Student: What is the target, and where does the binder sit?

Tutor: It is bacterial ribonuclease H, which cleaves the RNA in RNA–DNA hybrids. The site combines helical surfaces with neighbouring loops, mixing aromatic and polar side chains. The structures and outcomes here all come from computation, without experimental testing.

Student: The target sequence is: MDDSTITVYTDGACSGNPGPGGWGWAVAPDGEPHGSGGDDRTTNQRMELQAVLEALRALGVGSEAGHVEVVSDSTYVVNCFRDGWWKNWRRNGWKNSKKQPVANADIWEPLVDLVESGDVTFRWVKGHSGDPMNDRVDALAVAAVPAK

The starting binder, a 94-residue miniprotein, is: LLEEFYKALRKAGFSESEAKKFVNMLEKILKELSKKKKFSDKEKDKIQEAYNKLYKETKKEFEEKPKKKANEEVKQEFQDVMAEIIEEVDEALN

Computed backbone of the complex, before any changes:
Amino acid sequence: MDDSTITVYTDGACSGNPGPGGWGWAVAPDGEPHGSGGDDRTTNQRMELQAVLEALRALGVGSEAGHVEVVSDSTYVVNCFRDGWWKNWRRNGWKNSKKQPVANADIWEPLVDLVESGDVTFRWVKGHSGDPMNDRVDALAVAAVPAK
Amino acid sequence: LLEEFYKALRKAGFSESEAKKFVNMLEKILKELSKKKKFSDKEKDKIQEAYNKLYKETKKEFEEKPKKKANEEVKQEFQDVMAEIIEEVDEALN
């Protein structure tokens, strides 16, 4: 029963704003399974979101996965889910208070749908603090950044 | 962004002095971000801590404000501005 929780670390990296970026995820404590991917022109926040989305998809959230804990050093990601920023966005058709599209709504929408379809929680970790799993996913994201 | 933050705080019931306090905190963060394109890990930690403090304190005071005219629109505006601020911080600290 207690062993059904999967703890996945996620991270994004971007060289510039915008610029080439990468995302990575890995399941604690062994780092397996894991995944990564690159994007020729993106932002850090998009890669942080993409890392979570890809991790949850790969782990079968909303289907066969039990409880998944996402660990991220992104306050953008974690604050949204912990404080419910997405609730008003979704209610309003993914528009902000100025009736303009929410930034990164194209990634937020499928991510929120997936999180709600499953049993997902979020925990913040301080980046670059010596946490081995955070270091691992940082390396995965950086390695995935396209060279050209 | 400073002007939007100030207006959102005033709409949420913050006094002029309270709103200026938090706007000054944000201004300091933005000034640090504008000084260079790359930051050491220690510099990143300090800026992140400043954002976390701004977010926590502003959110706490927002939640303590009377709900007489507070509504979902005012809450959404506050959350949107805080999301915009962290977007600026995260992108600058890349």

This is our first reference, and it meets the target mainly through helices 3 and 4. What happens with binder Met82 to Arg?

Tutor: Predicted binding is reduced. Met82, in helix 4, only grazes the target's Trp85. The variant has no reliable modelled placement, so contacts cannot explain the loss.

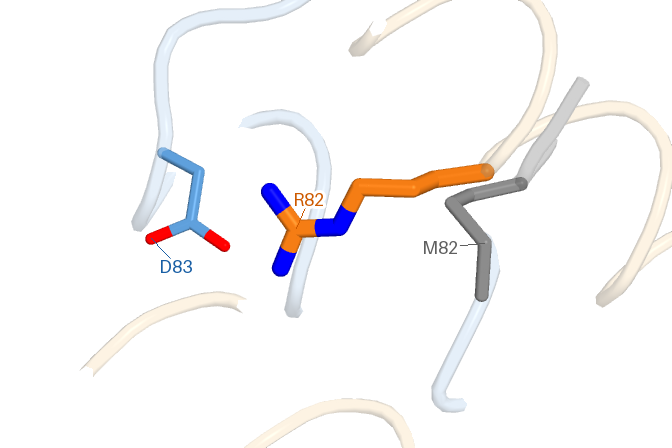
Met82 to Arg near target Asp83, with the old side chain gray, the new one orange and target residues blue. The close-ups each come from a single predicted structure, whose polar contacts are dashed; some don't hold up in repeat predictions, and the text doesn't count them.

Student: What about Gln48 to Glu with Gln76 to Asn?

Tutor: Predicted binding is essentially unchanged, so the reference stays. In helix 3, position 48 loses its hydrogen bond to target Thr75. In helix 4, Gln76 reaches the target's Asn88, Asn92, Lys95 and Ser97, while the shorter Asn engages only Asn88. The lost contacts seem dispensable here.

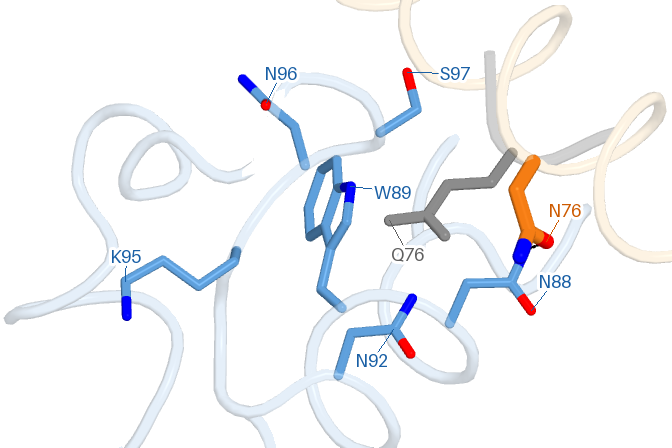
Gln76 to Asn, with target Asn88, Asn92, Lys95 and Ser97.

Student: And Asn52 to Phe together with Glu72 to Gln?

Tutor: The pair scores below the reference. Asn52 lies at the edge of contact with target Thr75 and Trp124, as Glu72 does with Asn88 and Arg91. The resulting complex is uncertain, and neither substitution can be singled out.

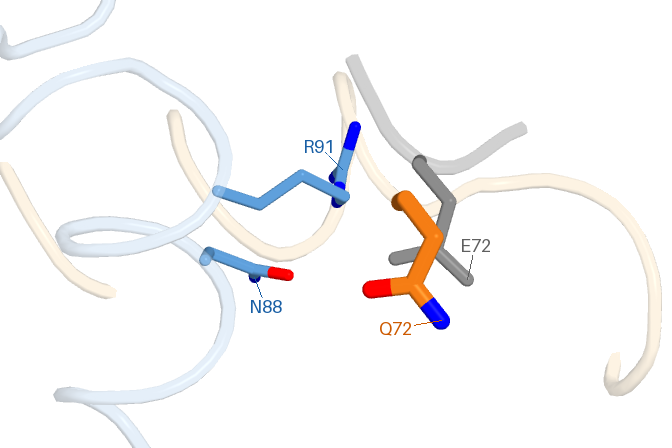
Glu72 to Gln, with target Asn88 and Arg91.

Student: What does Tyr55 to Gly do?

Tutor: It is predicted to weaken binding greatly. From helix 3, Tyr55 rests against target Asn79, Asp83 and Trp85, hydrogen bonding to the last two. No dependable arrangement emerges with Gly, which lacks a side chain for these interactions and may also loosen the helix.

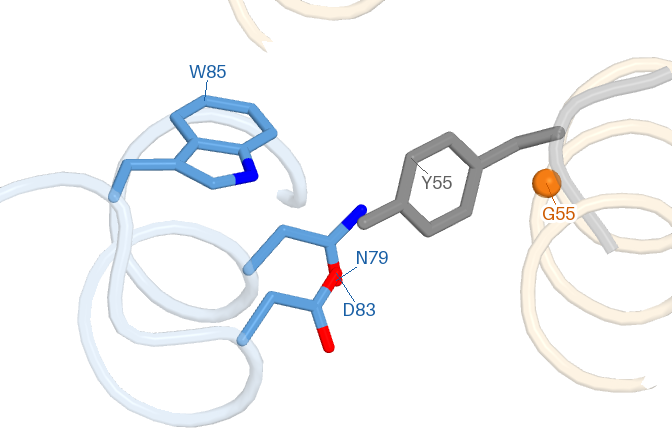
Tyr55 to Gly, with target Asn79, Asp83 and Trp85.

Student: How does Asp80 to His fare?

Tutor: It scores far below the reference. Asp80, in helix 4, hydrogen bonds to target Trp89 and to both the side chain and backbone of Ser97. His perhaps cannot replace that network, though the model is too uncertain to show its contacts.

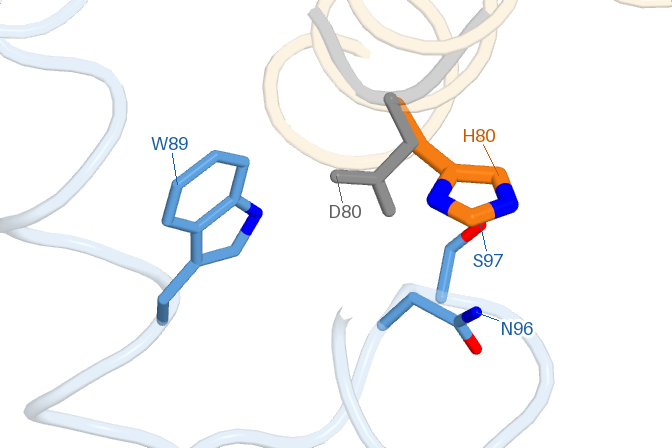
Asp80 to His, overlaid on the reference's pose, with target Trp89, Asn96 and Ser97.

Student: What about Glu91 to Asn?

Tutor: Predicted binding stays about level. Near the end of helix 4, both side chains touch and hydrogen bond to target Asn17, suggesting that the negative charge is unnecessary.

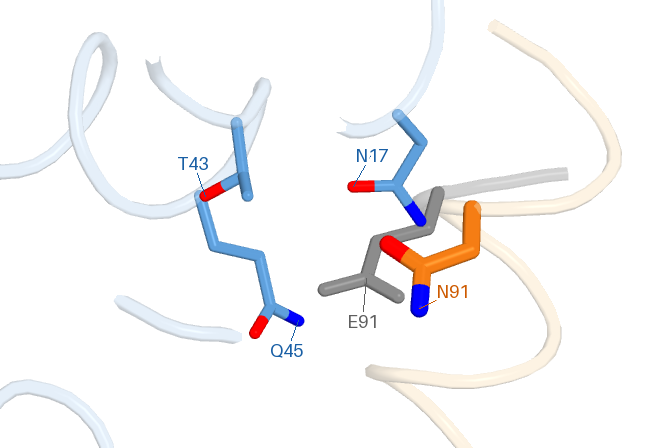
Glu91 to Asn, with target Asn17, Thr43 and Gln45.

Student: And Tyr55 to Leu with Asp90 to Thr?

Tutor: Together they are expected to reduce affinity sharply, and the binder's position becomes uncertain. Leu cannot make Tyr55's side-chain hydrogen bonds, a plausible cause. But Asp90, which lies against target Gln45, changes too, so the blame cannot be apportioned.

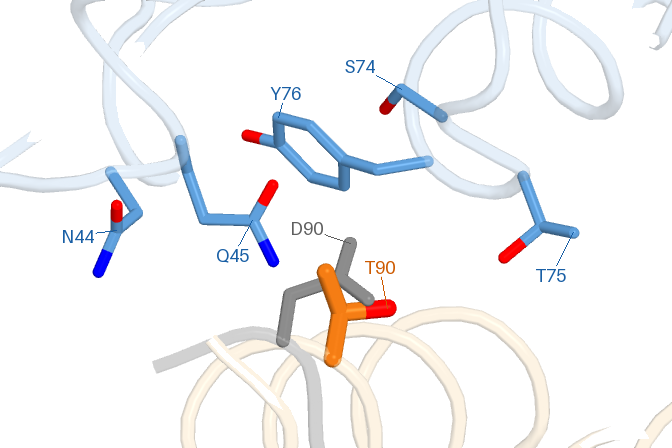
Asp90 to Thr, with target Gln45, Ser74, Thr75 and Tyr76.

Student: What happens with Ile86 to Thr?

Tutor: Predicted binding is improved, making this the new reference. Both residues nestle from helix 4 against target Thr75, Tyr76 and Trp85. Elsewhere, binder Tyr51 gains contact with target Thr75 and a hydrogen bond to Asn79, and binder Gln48 meets target Trp124. Binder Glu49 loses its salt bridge to target Lys126, and binder Asp90 leaves target Gln45. The smaller Thr may let the helices settle differently.

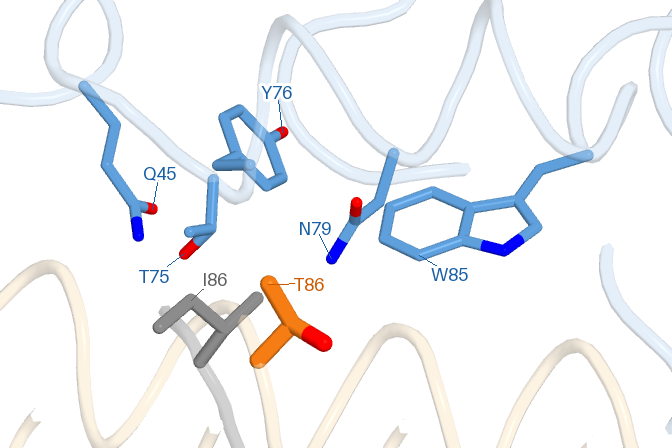
Ile86 to Thr, with target Thr75, Tyr76 and Trp85.

Student: How about Tyr55 to Phe?

Tutor: This variant is predicted to bind far more weakly. The ring still lies against target Asn79, Asp83 and Trp85, but both hydrogen bonds vanish. Since only the hydroxyl is removed, those bonds appear crucial, which also fits the Gly and Leu variants.

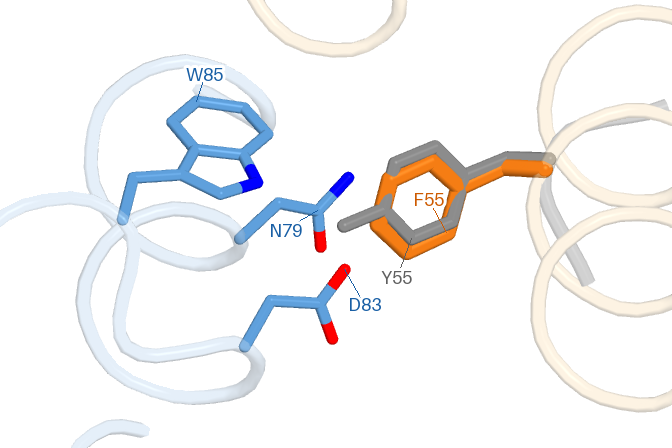
Tyr55 to Phe, with target Asn79, Asp83 and Trp85.

Student: And Asn52 to Gln?

Tutor: It scores about the same as the reference. Although longer, Gln still only brushes target Thr75 and Trp124 from helix 3.

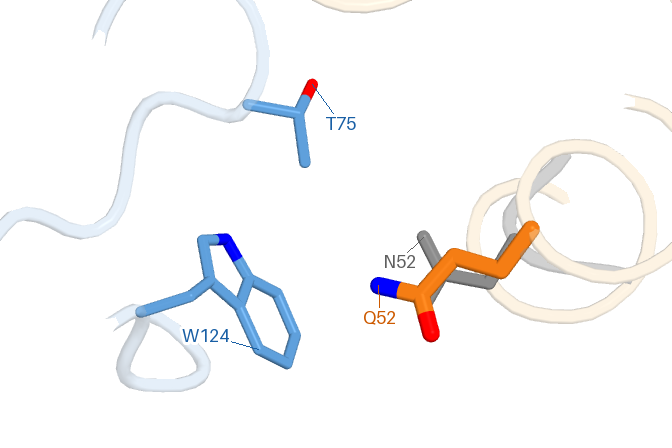
Asn52 to Gln, with target Thr75 and Trp124.

Student: What does Glu77 to Leu do?

Tutor: Expected affinity hardly moves. In helix 4, Leu turns a marginal contact with target Ser97 into a closer one, but a small polar partner probably offers little to a hydrophobic side chain.

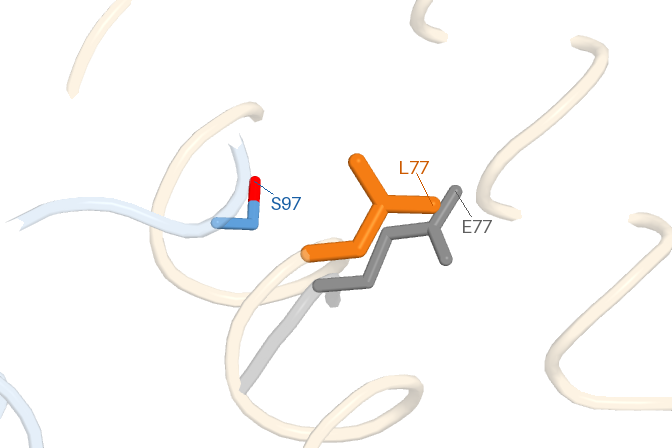
Glu77 to Leu, with target Ser97.

Student: What about Gln48 to Ala?

Tutor: Predicted binding is reduced. In this reference Gln48 leans on target Trp124, whereas Ala has no lasting contact. A new hydrogen bond from binder Asp90 to target Thr75 does not compensate. Length may matter here, although Glu was tolerated without steady contact in the earlier paired variant.

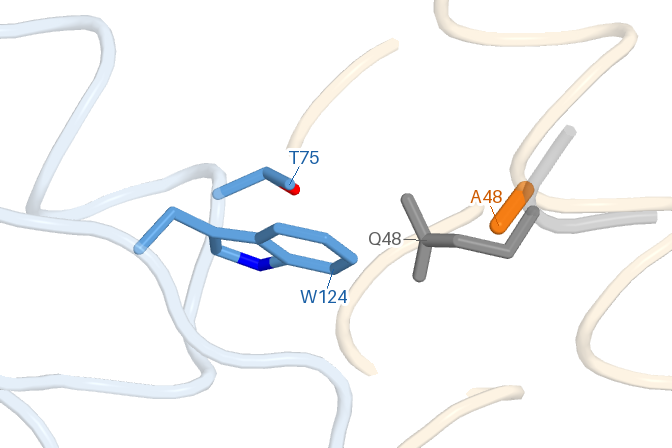
Gln48 to Ala, with target Thr75 and Trp124.

Student: And Glu77 to Trp with Asp80 to Tyr?

Tutor: The pair leaves predicted binding about unchanged, and the reference stands. Trp77 only skims target Ser97. Tyr80 trades Asp's hydrogen bonds for one to target Asn92 and packing against Asn88, Trp89 and Ser97. Binder Glu84 now hydrogen bonds to target Ser97, perhaps compensating, while binder Gln76 and Asp45 lose some interactions. Bulk alone therefore seems not to explain the His result.

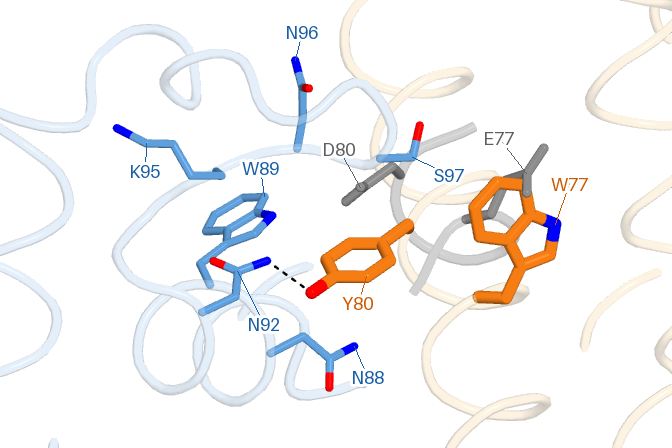
Asp80 to Tyr and Glu77 to Trp, with target Asn88, Trp89, Asn92 and Ser97.

Student: How does Asp90 to Gln fare?

Tutor: It is expected to enhance affinity greatly, and becomes the reference. Asp90, in helix 4, by now touches target Tyr76 and hydrogen bonds to Ser74 and the Thr75 backbone. Gln instead lies against target Gln45 and hydrogen bonds to Thr75. Binder Ala83 also gains contact with target Trp89, and binder Glu87 and Glu91 rearrange their hydrogen bonds. A longer, neutral side chain may suit this spot near the target's acidic Asp73.

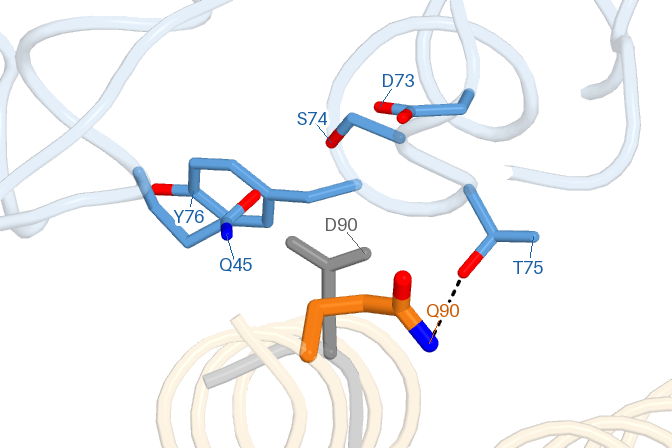
Asp90 to Gln, with target Gln45, Asp73, Ser74, Thr75 and Tyr76.

Student: What about Glu87 to Leu with Glu91 to His?

Tutor: These are predicted to strengthen binding, and both carry forward. Leu87 gives up a hydrogen bond to target Asn104 but stays against Gln45 and Tyr76, whose ring should suit a hydrophobic neighbour. Glu91 spans target Asn17, Thr43, Asn44 and Gln45; His concentrates on Asn17, hydrogen bonding to it and, through its own backbone, to Asn44 as well. Binder Gln90 also gains contact with target Tyr76. Neither substitution can be credited alone.

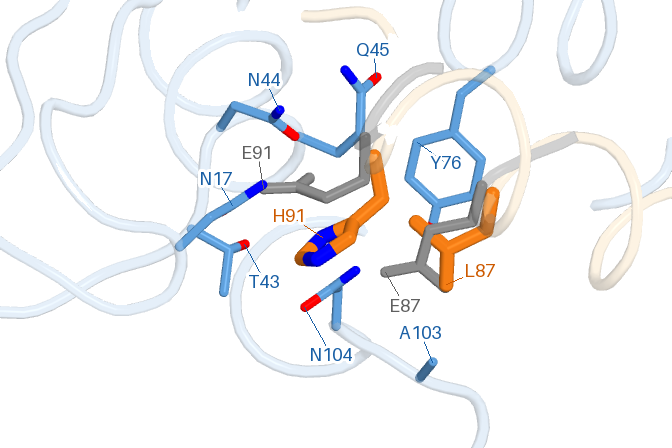
Glu87 to Leu and Glu91 to His, with target Asn17, Asn44, Gln45, Tyr76 and Asn104.

Student: And Leu87 to Ile?

Tutor: Predicted binding drops steeply. Ile still touches target Gln45 and Tyr76, even adding a backbone hydrogen bond to Gln45. However, binder Gln90 loses its packing against both, and binder Ala83 leaves target Trp89. Branching close to the backbone may disturb how helix 4 sits.

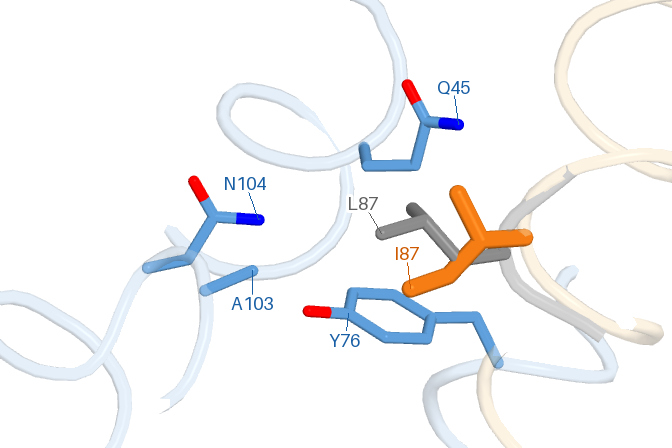
Leu87 to Ile, with target Gln45 and Tyr76.

Student: What happens with Ala83 to Val and Leu87 to Met?

Tutor: This variant scores below the reference. Val keeps Ala's contacts with target Trp85 and Trp89, and Met keeps Leu's while also reaching Ala103. Yet binder Asp80 loses its hydrogen bond to target Trp89, and binder Gln76 and Gln79 shift their contacts. Val might crowd the tryptophans, but its effect cannot be separated from Met's.

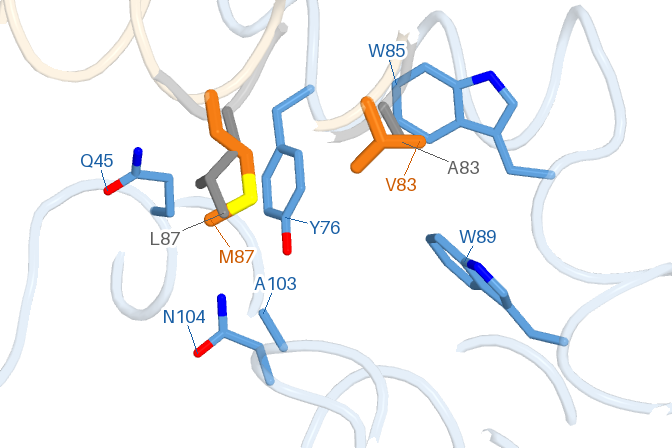
Leu87 to Met and Ala83 to Val, with target Gln45, Tyr76, Trp85, Trp89 and Ala103.

Student: Which design comes out best overall?

Tutor: The one combining Ile86 to Thr, Glu87 to Leu, Asp90 to Gln and Glu91 to His. It is predicted to bind far more tightly than the start, with a confidently modelled interface.

Its sequence is: LLEEFYKALRKAGFSESEAKKFVNMLEKILKELSKKKKFSDKEKDKIQEAYNKLYKETKKEFEEKPKKKANEEVKQEFQDVMAEITLEVQHALN

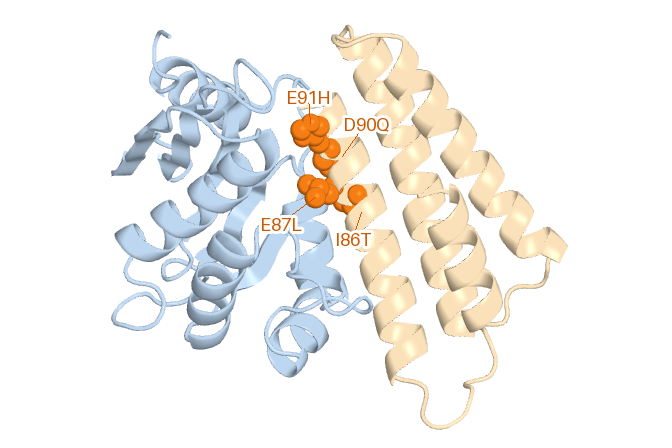
The final complex, with the target pale blue, the binder pale orange and the substituted side chains as orange spheres.

Student: So what does this target want from a binder?

Tutor: On helix 3, the predictions favor Tyr55, with its hydroxyl facing target Asp83 and Trp85, and Gln over Ala at 48, beside target Trp124. On helix 4, they favor small, polar Thr86 against target Thr75, Tyr76 and Trp85, and neutral Gln90 bridging target Gln45 and Thr75. Leu87 beside target Tyr76 and His91 beside target Asn17 are favored as a pair. Binder Asp80 supplies hydrogen bonds to target Trp89 and Ser97, though Tyr is tolerated there alongside Trp77.

The predictions argue against losing the hydroxyl at binder position 55, and against His80, Arg82 and Ile87. They also disfavor Phe52 with Gln72, and Val83 with Met87. Above all, they favor side chains that fit while preserving their neighbours' contacts, since even swapping Leu for Ile can unsettle the modelled interface.